Interviewer: The target is a DUF465 domain-containing protein from Aureimonas, possibly just one domain of it, and the binder is a nanobody.

Target sequence: MGDQEQAALRLQASRLRQEHADFDAAINAMELLGCDRLQIQRMKKKKLAVKDRLQDVEDQIIPDISA

Starting nanobody: DVQLVESGGGLVQAGGSLRLSCAASGFTFSSYNMYWGRQAPGKGREWVSGIMASSGITAYASSVKGRFTISRDNAKNTLYLQMNNLKPEDTALYYCVKILIPYGSGVRLGEGSFYWGQGTQVTVSS

Structure prediction before any mutation:
Amino acid sequence: MGDQEQAALRLQASRLRQEHADFDAAINAMELLGCDRLQIQRMKKKKLAVKDRLQDVEDQIIPDISA
Amino acid sequence: DVQLVESGGGLVQAGGSLRLSCAASGFTFSSYNMYWGRQAPGKGREWVSGIMASSGITAYASSVKGRFTISRDNAKNTLYLQMNNLKPEDTALYYCVKILIPYGSGVRLGEGSFYWGQGTQVTVSS
Repeated sequence: MGDQEQAALRLQASRLRQEHADFDAAINAMELLGCDRLQIQRMKKKKLAVKDRLQDVEDQIIPDISA
Repeated sequence: DVQLVESGGGLVQAGGSLRLSCAASGFTFSSYNMYWGRQAPGKGREWVSGIMASSGITAYASSVKGRFTISRDNAKNTLYLQMNNLKPEDTALYYCVKILIPYGSGVRLGEGSFYWGQGTQVTVSS
């Protein structure tokens, strides 16, 4: 569990958080702009997959807890 | 000042193709999800396609999927819509659409969260 491995995990988590936020914003826009339900559902499934991957990566990160 | 200037519309026969462009200025183009919307005569506005800022993932309305392709060129601050196999039902004023709030803000969008260009007319004759 080296420092380089933790840095890579944190970078990956940062990228996945951004991707998840992008999906969330896209779905919100699709709902407001009247996109059909099938395409919204497909985007929601992609967002869920990103969240699952993010959770897996975050579970491997050692928290930096300071007093 | 935010500006979205659409171009490339015109009159085309059914089965034809057009490529729409949207020149963007006044904001960091690469940081925003971008969309195409349209409004047919006597109808409300309809979402057509979107492209995500961070991933480049695209989505399409079922009525245009397989025929239309959204793309962006962040170096040129330009959004595109390639429209193939056009049908009379595609006749509409086509709008470039920007979210007013950057992605990742956590703020939920409302109807006032979008900036719409003036539009470019696409007319498909049979």

How does the starting design sit?

Designer: Every structure and every verdict on binding here is computed, with no measurement behind it. Numbering runs sequentially along each chain, without an antibody scheme.

The nanobody lies along a mostly helical surface. Its CDR2 meets target Glu19, Asp22, Phe23 and Ala26, while CDR3 reaches target Asp24, Asn28, Ala29, Leu32 and Leu33. Tyr35 in CDR1 rests on target Ala29, and framework Trp47 covers target Met30, Leu33 and Cys35.

Interviewer: With Leu109Phe + Phe114Arg, does the binder become less sticky toward the target?

Designer: Yes, it is predicted to be less sticky. In CDR3, Leu109 lies against target Asn28 and Ala29, and Phe114 covers target Ala29, Leu32 and Leu33. The mutant has no reliable placement. A charge on that greasy patch could be costly, as could extra bulk at 109.

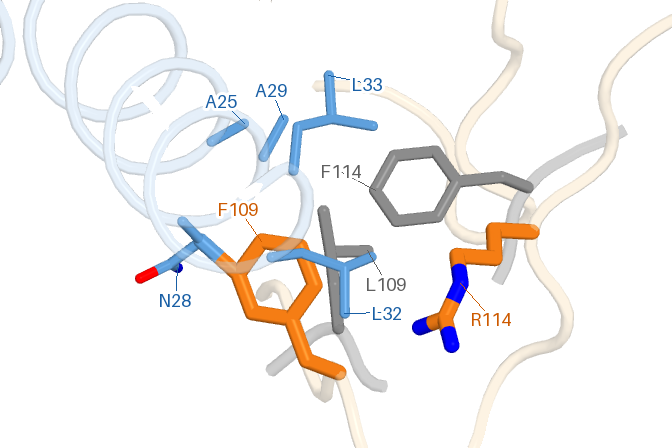
Leu109Phe + Phe114Arg near target Asn28, Ala29, Leu32 and Leu33, with old side chains gray, new ones orange and target residues blue. Only one of the repeated predictions is pictured each time, with dashes for its possible hydrogen bonds; the text counts only contacts that most of the models share.

Interviewer: Does Ile57Val + Tyr103Phe make it stickier?

Designer: No, about equally sticky in the prediction. The shorter valine in CDR2 still meets target Phe23. In CDR3, Phe103 drops the tyrosine's contact with target Asp22, which seems dispensable. The start remains the running best.

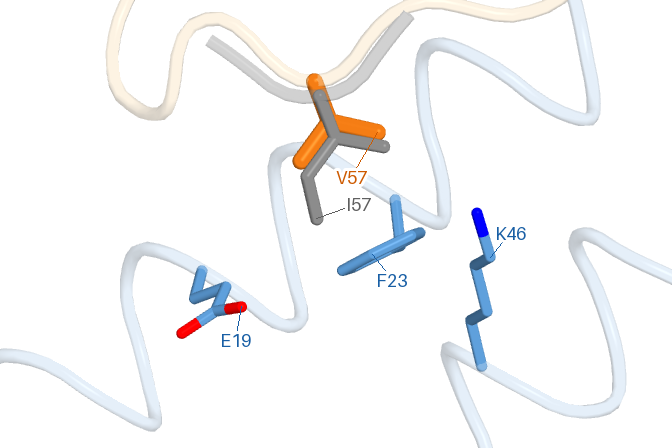
Ile57Val beside target Glu19, Phe23 and Lys46.

Interviewer: Would Arg108Leu + Leu109Ile hurt its grip?

Designer: Yes, it should weaken predicted binding. In CDR3, Arg108 forms a salt bridge with target Asp24, and Leu109's backbone hydrogen-bonds to target Asn28. The mutant's position is uncertain. Leucine cannot pair with an acid, and isoleucine branches nearer the backbone, so either might matter.

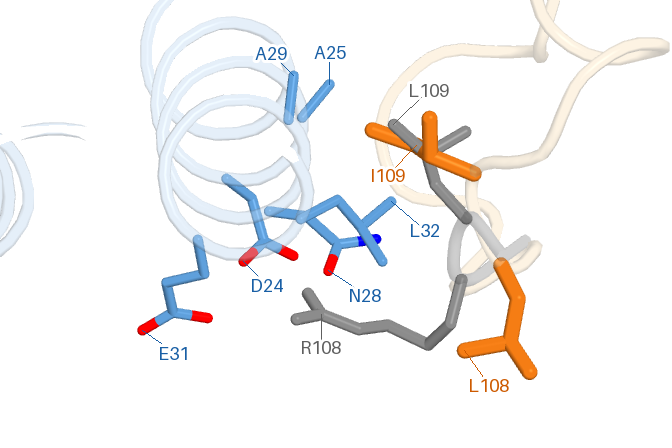
Arg108Leu + Leu109Ile near target Asp24, Asn28 and Ala29.

Interviewer: Does Asn33Ile + Arg108Leu weaken or strengthen the association?

Designer: It weakens it in the model. Asn33 in CDR1 only grazes target Asp22, Ala25 and Ala26. Both mutations replace polar groups with hydrocarbon near target acids, a plausible drawback, but no dependable pose emerges.

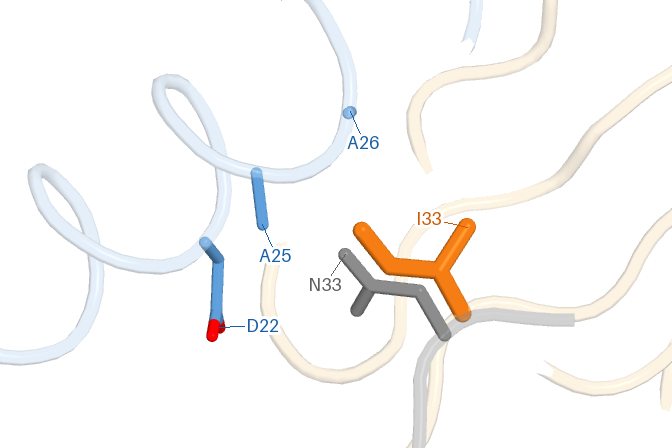
Asn33Ile beside target Asp22, Ala25 and Ala26.

Interviewer: With Arg108Gly + Leu109Pro, does it become less sticky?

Designer: Yes, predicted stickiness falls, and the docking is unresolved. Glycine removes the side chain that reaches target Asp24. Proline lacks a backbone NH and restricts the loop, which may disturb its fit against target Asn28.

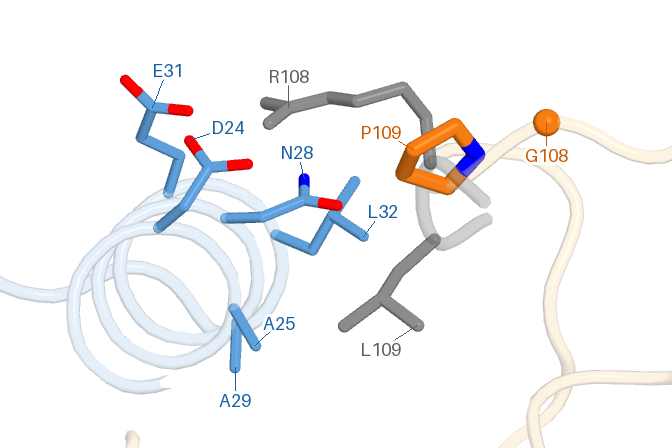
Arg108Gly + Leu109Pro laid onto the earlier design's pose, near target Asp24, Asn28 and Ala29.

Interviewer: Does Tyr103Gly + Gly106Thr make it stickier?

Designer: Yes, it is predicted to be stickier, and becomes the running best. Both sit in CDR3. Gly103 gives up the contact with target Asp22, Thr106 newly brushes target Asp24, and framework Trp116 leaves target Leu33. These contacts hardly explain a gain; perhaps moving the flexible glycine changes the loop's preferred shape.

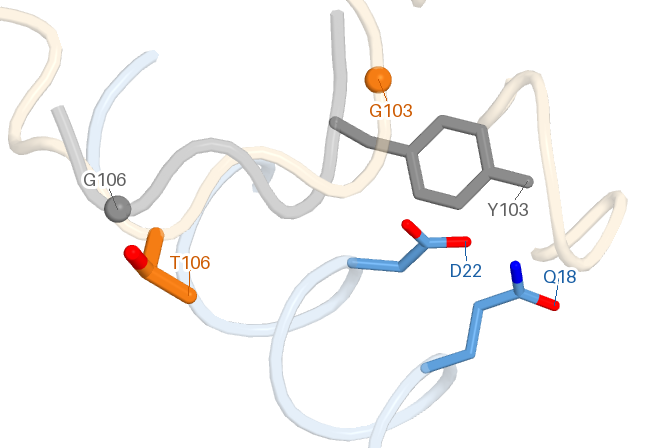
Tyr103Gly + Gly106Thr with target Gln18 and Asp22.

Interviewer: Would Tyr35Arg + Phe114Ile hurt its grip?

Designer: Yes, predicted binding weakens greatly. Tyr35 rests on target Ala29, and Phe114 on target Leu32 and Leu33. The mutant finds no convincing pose. Trading two rings for a charge and a smaller side chain probably spoils the cover over this nonpolar patch.

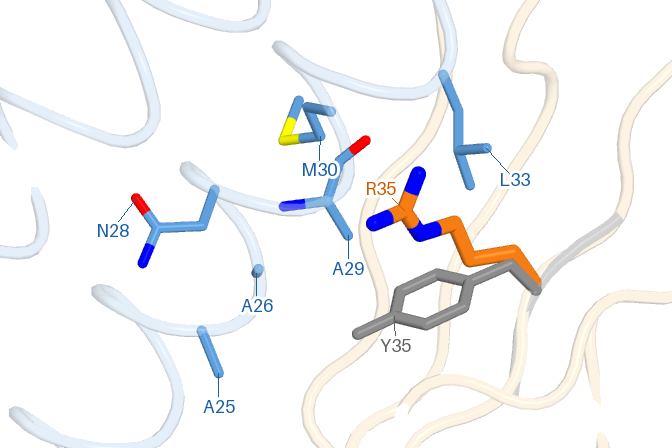
Tyr35Arg laid onto the earlier design's pose, near target Ala26, Ala29 and Leu33.

Interviewer: Does Ser31Glu + Ser54Phe weaken or strengthen the association?

Designer: Neither, by the prediction. Position 31 in CDR1 has no lasting target contact with either residue. In CDR2, Phe54 meets target Gln18 just as serine does, suggesting room to spare. Trp116 returns to target Leu33, but the running best is unchanged.

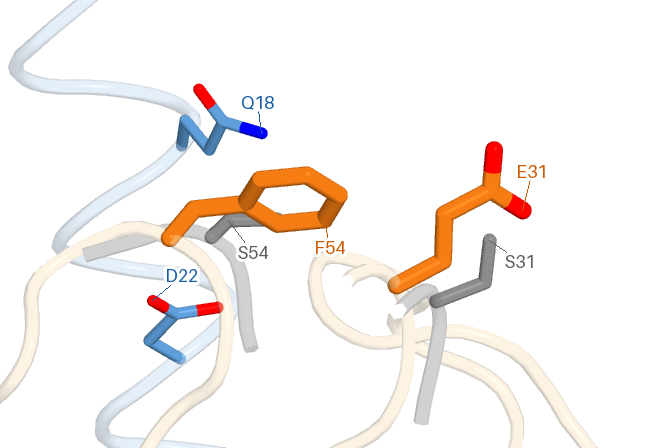
Ser31Glu + Ser54Phe with target Gln18 and Asp22.

Interviewer: With Asn33Asp + Ile99Thr, does it become less sticky?

Designer: No, it is predicted to be far stickier, and is the new running best. Asn33 skims target Ala25, whereas Asp33 sits near target Asp22, where like charges should repel. Position 99 in CDR3 has no stable contact before or after. Trp116 regains target Leu33, but that also happens in the previous mutant without benefit. The contacts leave this gain unexplained, and neither mutation can claim it alone.

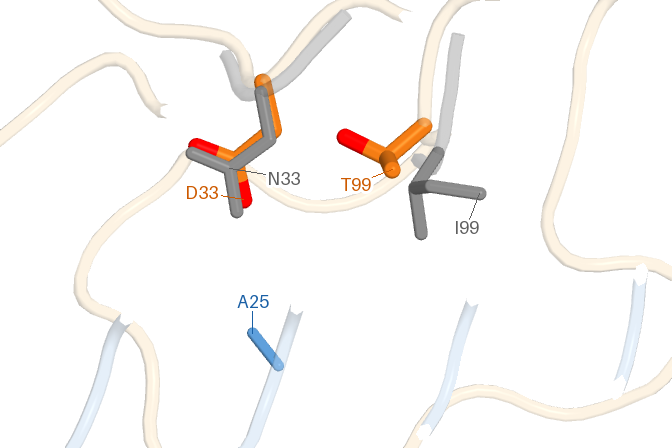
Asn33Asp + Ile99Thr with target Ala25.

Interviewer: Does Ala59Met + Val97Tyr make it stickier?

Designer: No, far less sticky in the model. In CDR2, Met59 adds target Phe23 and Ala26 to alanine's contact with target Met43. At the base of CDR3, Tyr97 presses on target Leu33, which valine only grazes. Yet Tyr35 loses that leucine, and Trp47 loses its backbone hydrogen bonds to target Leu33 and Gly34. The added bulk may wedge the partners apart.

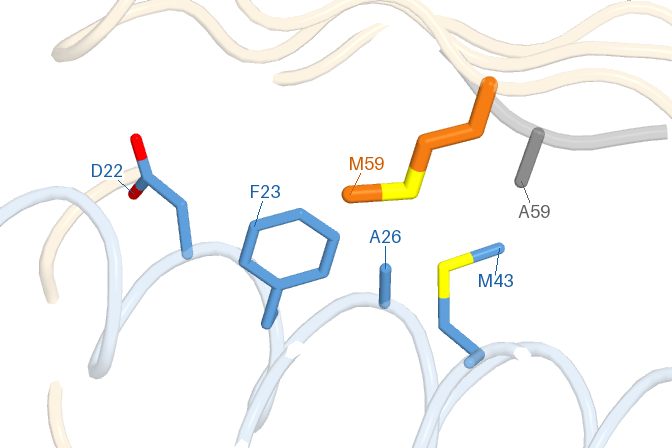
Ala59Met among target Phe23, Ala26 and Met43.

Interviewer: Would Ser31Asp + Gly110Thr hurt its grip?

Designer: No, it improves the predicted grip, and this pair joins the running best. Asp31 makes no persistent target contact, and Thr110 in CDR3 brushes target Leu32 as glycine does. Threonine might stiffen the loop, though the contacts offer no explanation.

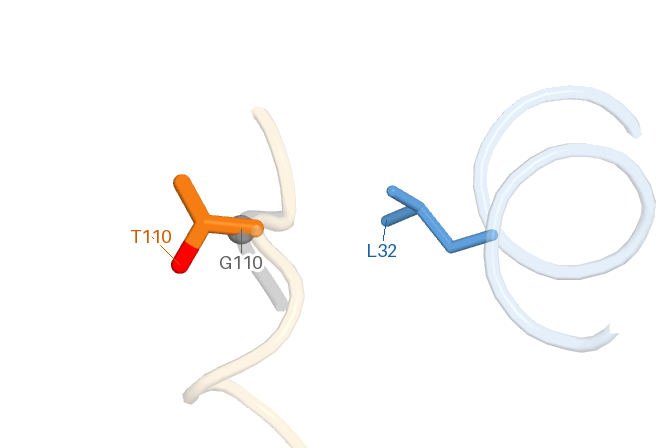
Gly110Thr beside target Leu32.

Interviewer: Does Arg108Lys + Gly112Asp weaken or strengthen the association?

Designer: Neither, as modelled, so it is not kept. Lys108 stays positive but loses the salt bridge to target Asp24 and only skims target Asn28. Position 112 in CDR3 remains uninvolved. The bridge therefore seems optional here, a caution against blaming it for the earlier losses.

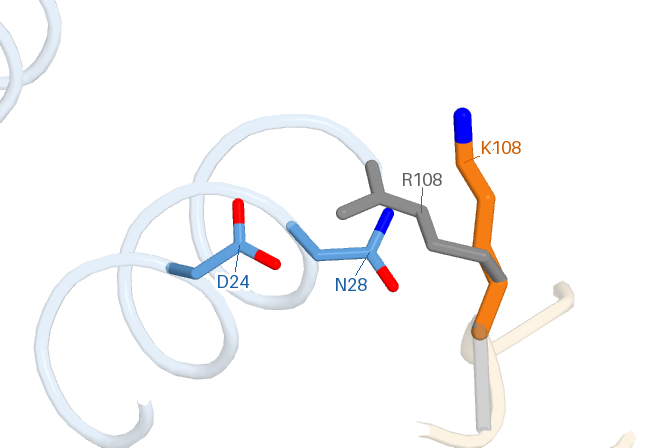
Arg108Lys near target Asp24 and Asn28.

Interviewer: With Ser54Gly + Gly103Tyr, does it become less sticky?

Designer: No, it is predicted to be about equally sticky, and the running best stands. Gly54 grazes target Gln18 and Asp22 like serine. The restored Tyr103 meets target Gln18, while binder Ser55 shifts its packing from target Asp22 to Glu19. Glycine at 103 does not appear essential.

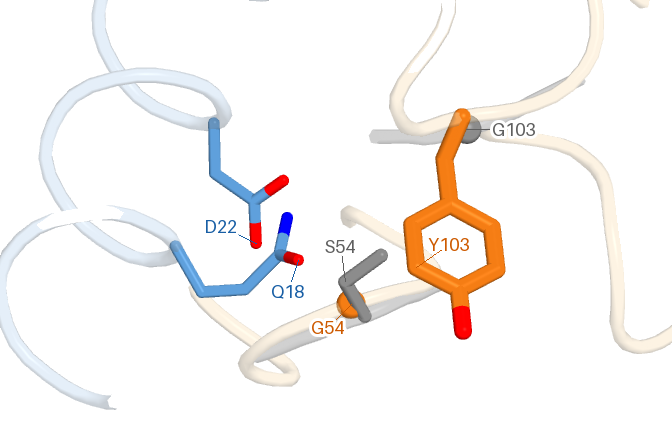
Ser54Gly + Gly103Tyr near target Gln18 and Asp22.

Interviewer: Does Tyr35Trp + Thr110Leu make it stickier?

Designer: No, predicted stickiness drops sharply. Trp35 keeps target Ala29 and Leu33 and adds Ala26, while Leu110 still only brushes target Leu32. Asp33 moves away from target Asp22, and Trp47 loses its backbone hydrogen bond to target Gly34. The larger ring may be shifting the binder off its seat.

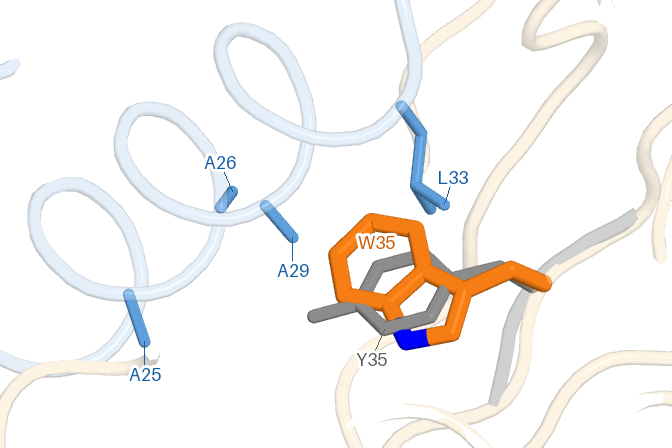
Tyr35Trp among target Ala26, Ala29 and Leu33.

Interviewer: Would Ser54Asn + Phe114Val hurt its grip?

Designer: Yes, the modelled grip is far weaker, with no trustworthy pose. Ser54 lightly touches target Gln18 and Asp22, whereas Phe114 spans target Ala29, Leu32 and Leu33. Since mutants with glycine or phenylalanine at 54 hold steady, the lost ring at 114 is the likelier cause.

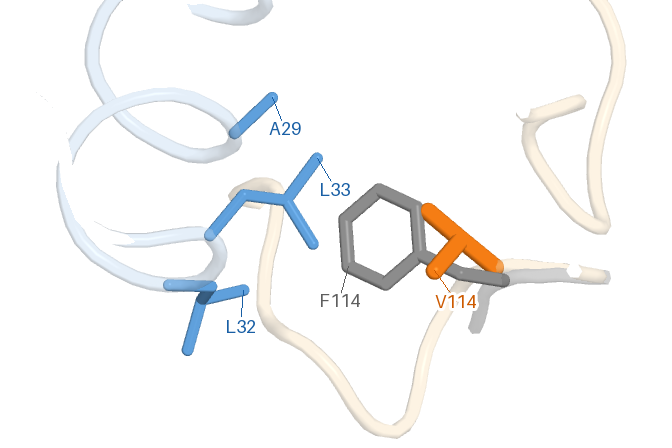
Phe114Val near target Ala29, Leu32 and Leu33.

Interviewer: Does Ser54His + Ile57Asn weaken or strengthen the association?

Designer: It greatly weakens the predicted association. His54 leans more firmly on target Asp22, but Asn57 only grazes target Phe23, where isoleucine meets both Phe23 and Glu19. Binder Met52 loses target Ala25, Ser55 loses its backbone hydrogen bond to target Asp22, and Asp33 leaves that acid too. With valine tolerated earlier, position 57 probably needs a nonpolar side chain against the ring.

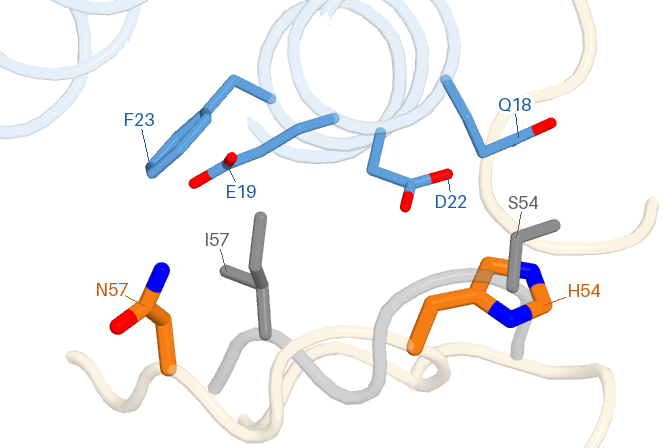
Ser54His + Ile57Asn near target Gln18, Glu19, Asp22 and Phe23.

Interviewer: With Tyr35Gly + Leu109Val, does it become less sticky?

Designer: Yes, far less in the prediction, and it has no settled placement. Glycine removes the ring covering target Ala29 and Leu33, while valine shortens the side chain lying on target Asn28 and Ala29. Together they probably leave a hollow around that alanine.

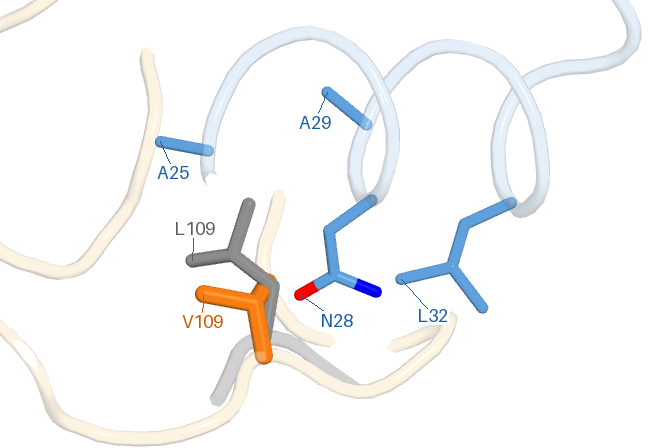
Tyr35Gly + Leu109Val laid onto the earlier design's pose, with Leu109Val shown near target Asn28, Ala29 and Leu32.

Interviewer: Does Asp33Gly + Val97Ala make it stickier?

Designer: No, it is expected to be far less sticky, and its pose is unclear. Asp33 lies near target Asp22, and Val97 just reaches target Leu33. Such marginal contacts explain little; these side chains may instead support the binder's own shape.

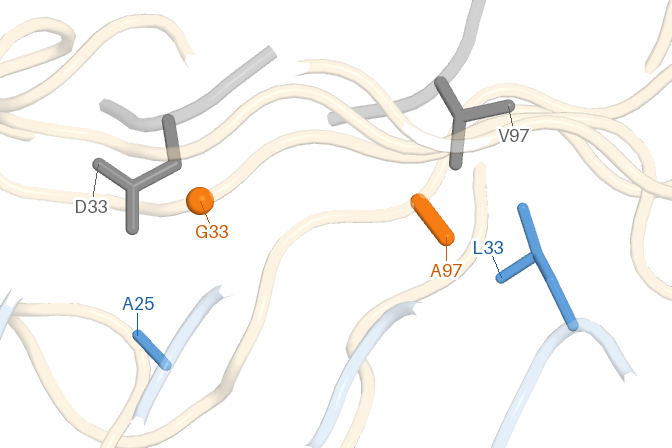
Asp33Gly + Val97Ala with target Ala25 and Leu33.

Interviewer: Would Met52Tyr + Gly104Arg hurt its grip?

Designer: Yes, predicted binding is much weaker, without a credible pose. Met52 in CDR2 fits against target Asp22, Ala25 and Ala26, and Gly104 in CDR3 skims target Asp22. A rigid ring may not fit where flexible methionine does, and arginine could crowd the loop despite its complementary charge.

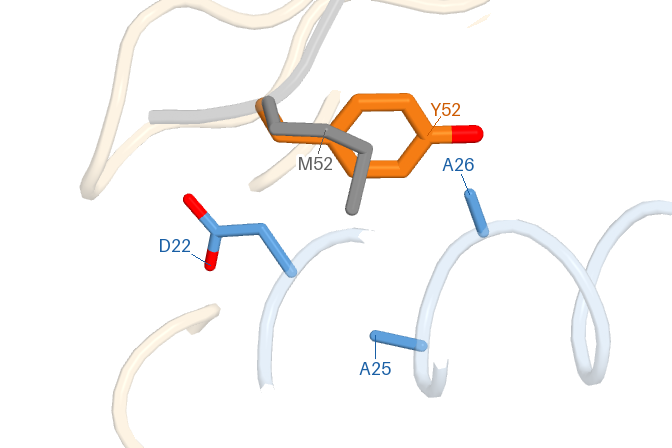
Met52Tyr beside target Asp22, Ala25 and Ala26.

Interviewer: Which design comes out best overall?

Designer: The one carrying Ser31Asp + Asn33Asp + Ile99Thr + Tyr103Gly + Gly106Thr + Gly110Thr. It is predicted to bind far better than the start, with moderate confidence in the modelled interface.

Final nanobody: DVQLVESGGGLVQAGGSLRLSCAASGFTFSDYDMYWGRQAPGKGREWVSGIMASSGITAYASSVKGRFTISRDNAKNTLYLQMNNLKPEDTALYYCVKTLIPGGSTVRLTEGSFYWGQGTQVTVSS

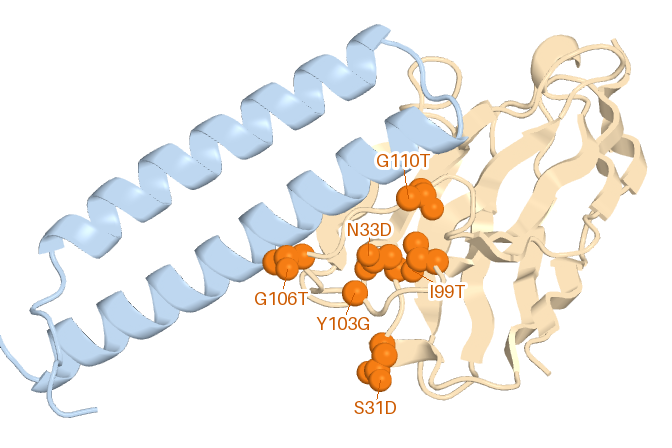
The whole final complex, target pale blue and binder pale orange, with side chains that differ from the start as orange spheres.

Interviewer: What does this target want from a binder?

Designer: The predictions favor a snug nonpolar cover over target Ala29, Leu32 and Leu33, supplied by binder Tyr35, Leu109 and Phe114, with Trp47 and Trp116 alongside. They favor flexible Met52 against target Ala25 and Ala26, isoleucine or valine at 57 against target Phe23, and small Ala59 by target Met43. The favored pose also keeps hydrogen bonds from binder Trp47's backbone to target Leu33 and Gly34, Ser55 to target Asp22, Ser62 to target Asp36 and Gln39, and Leu109's backbone to target Asn28. Arginine or lysine serves at 108.

The predicted gains come from pairs with little direct contact: Asp33 with Thr99, Gly103 with Thr106, and Asp31 with Thr110. Because mutations come in pairs, individual preferences remain inferences. Still, the predictions argue against charging or shrinking the nonpolar cover, making 57 polar, or adding bulk at 35, 52, 59 or 97, since extra contact can come at the expense of the backbone fit.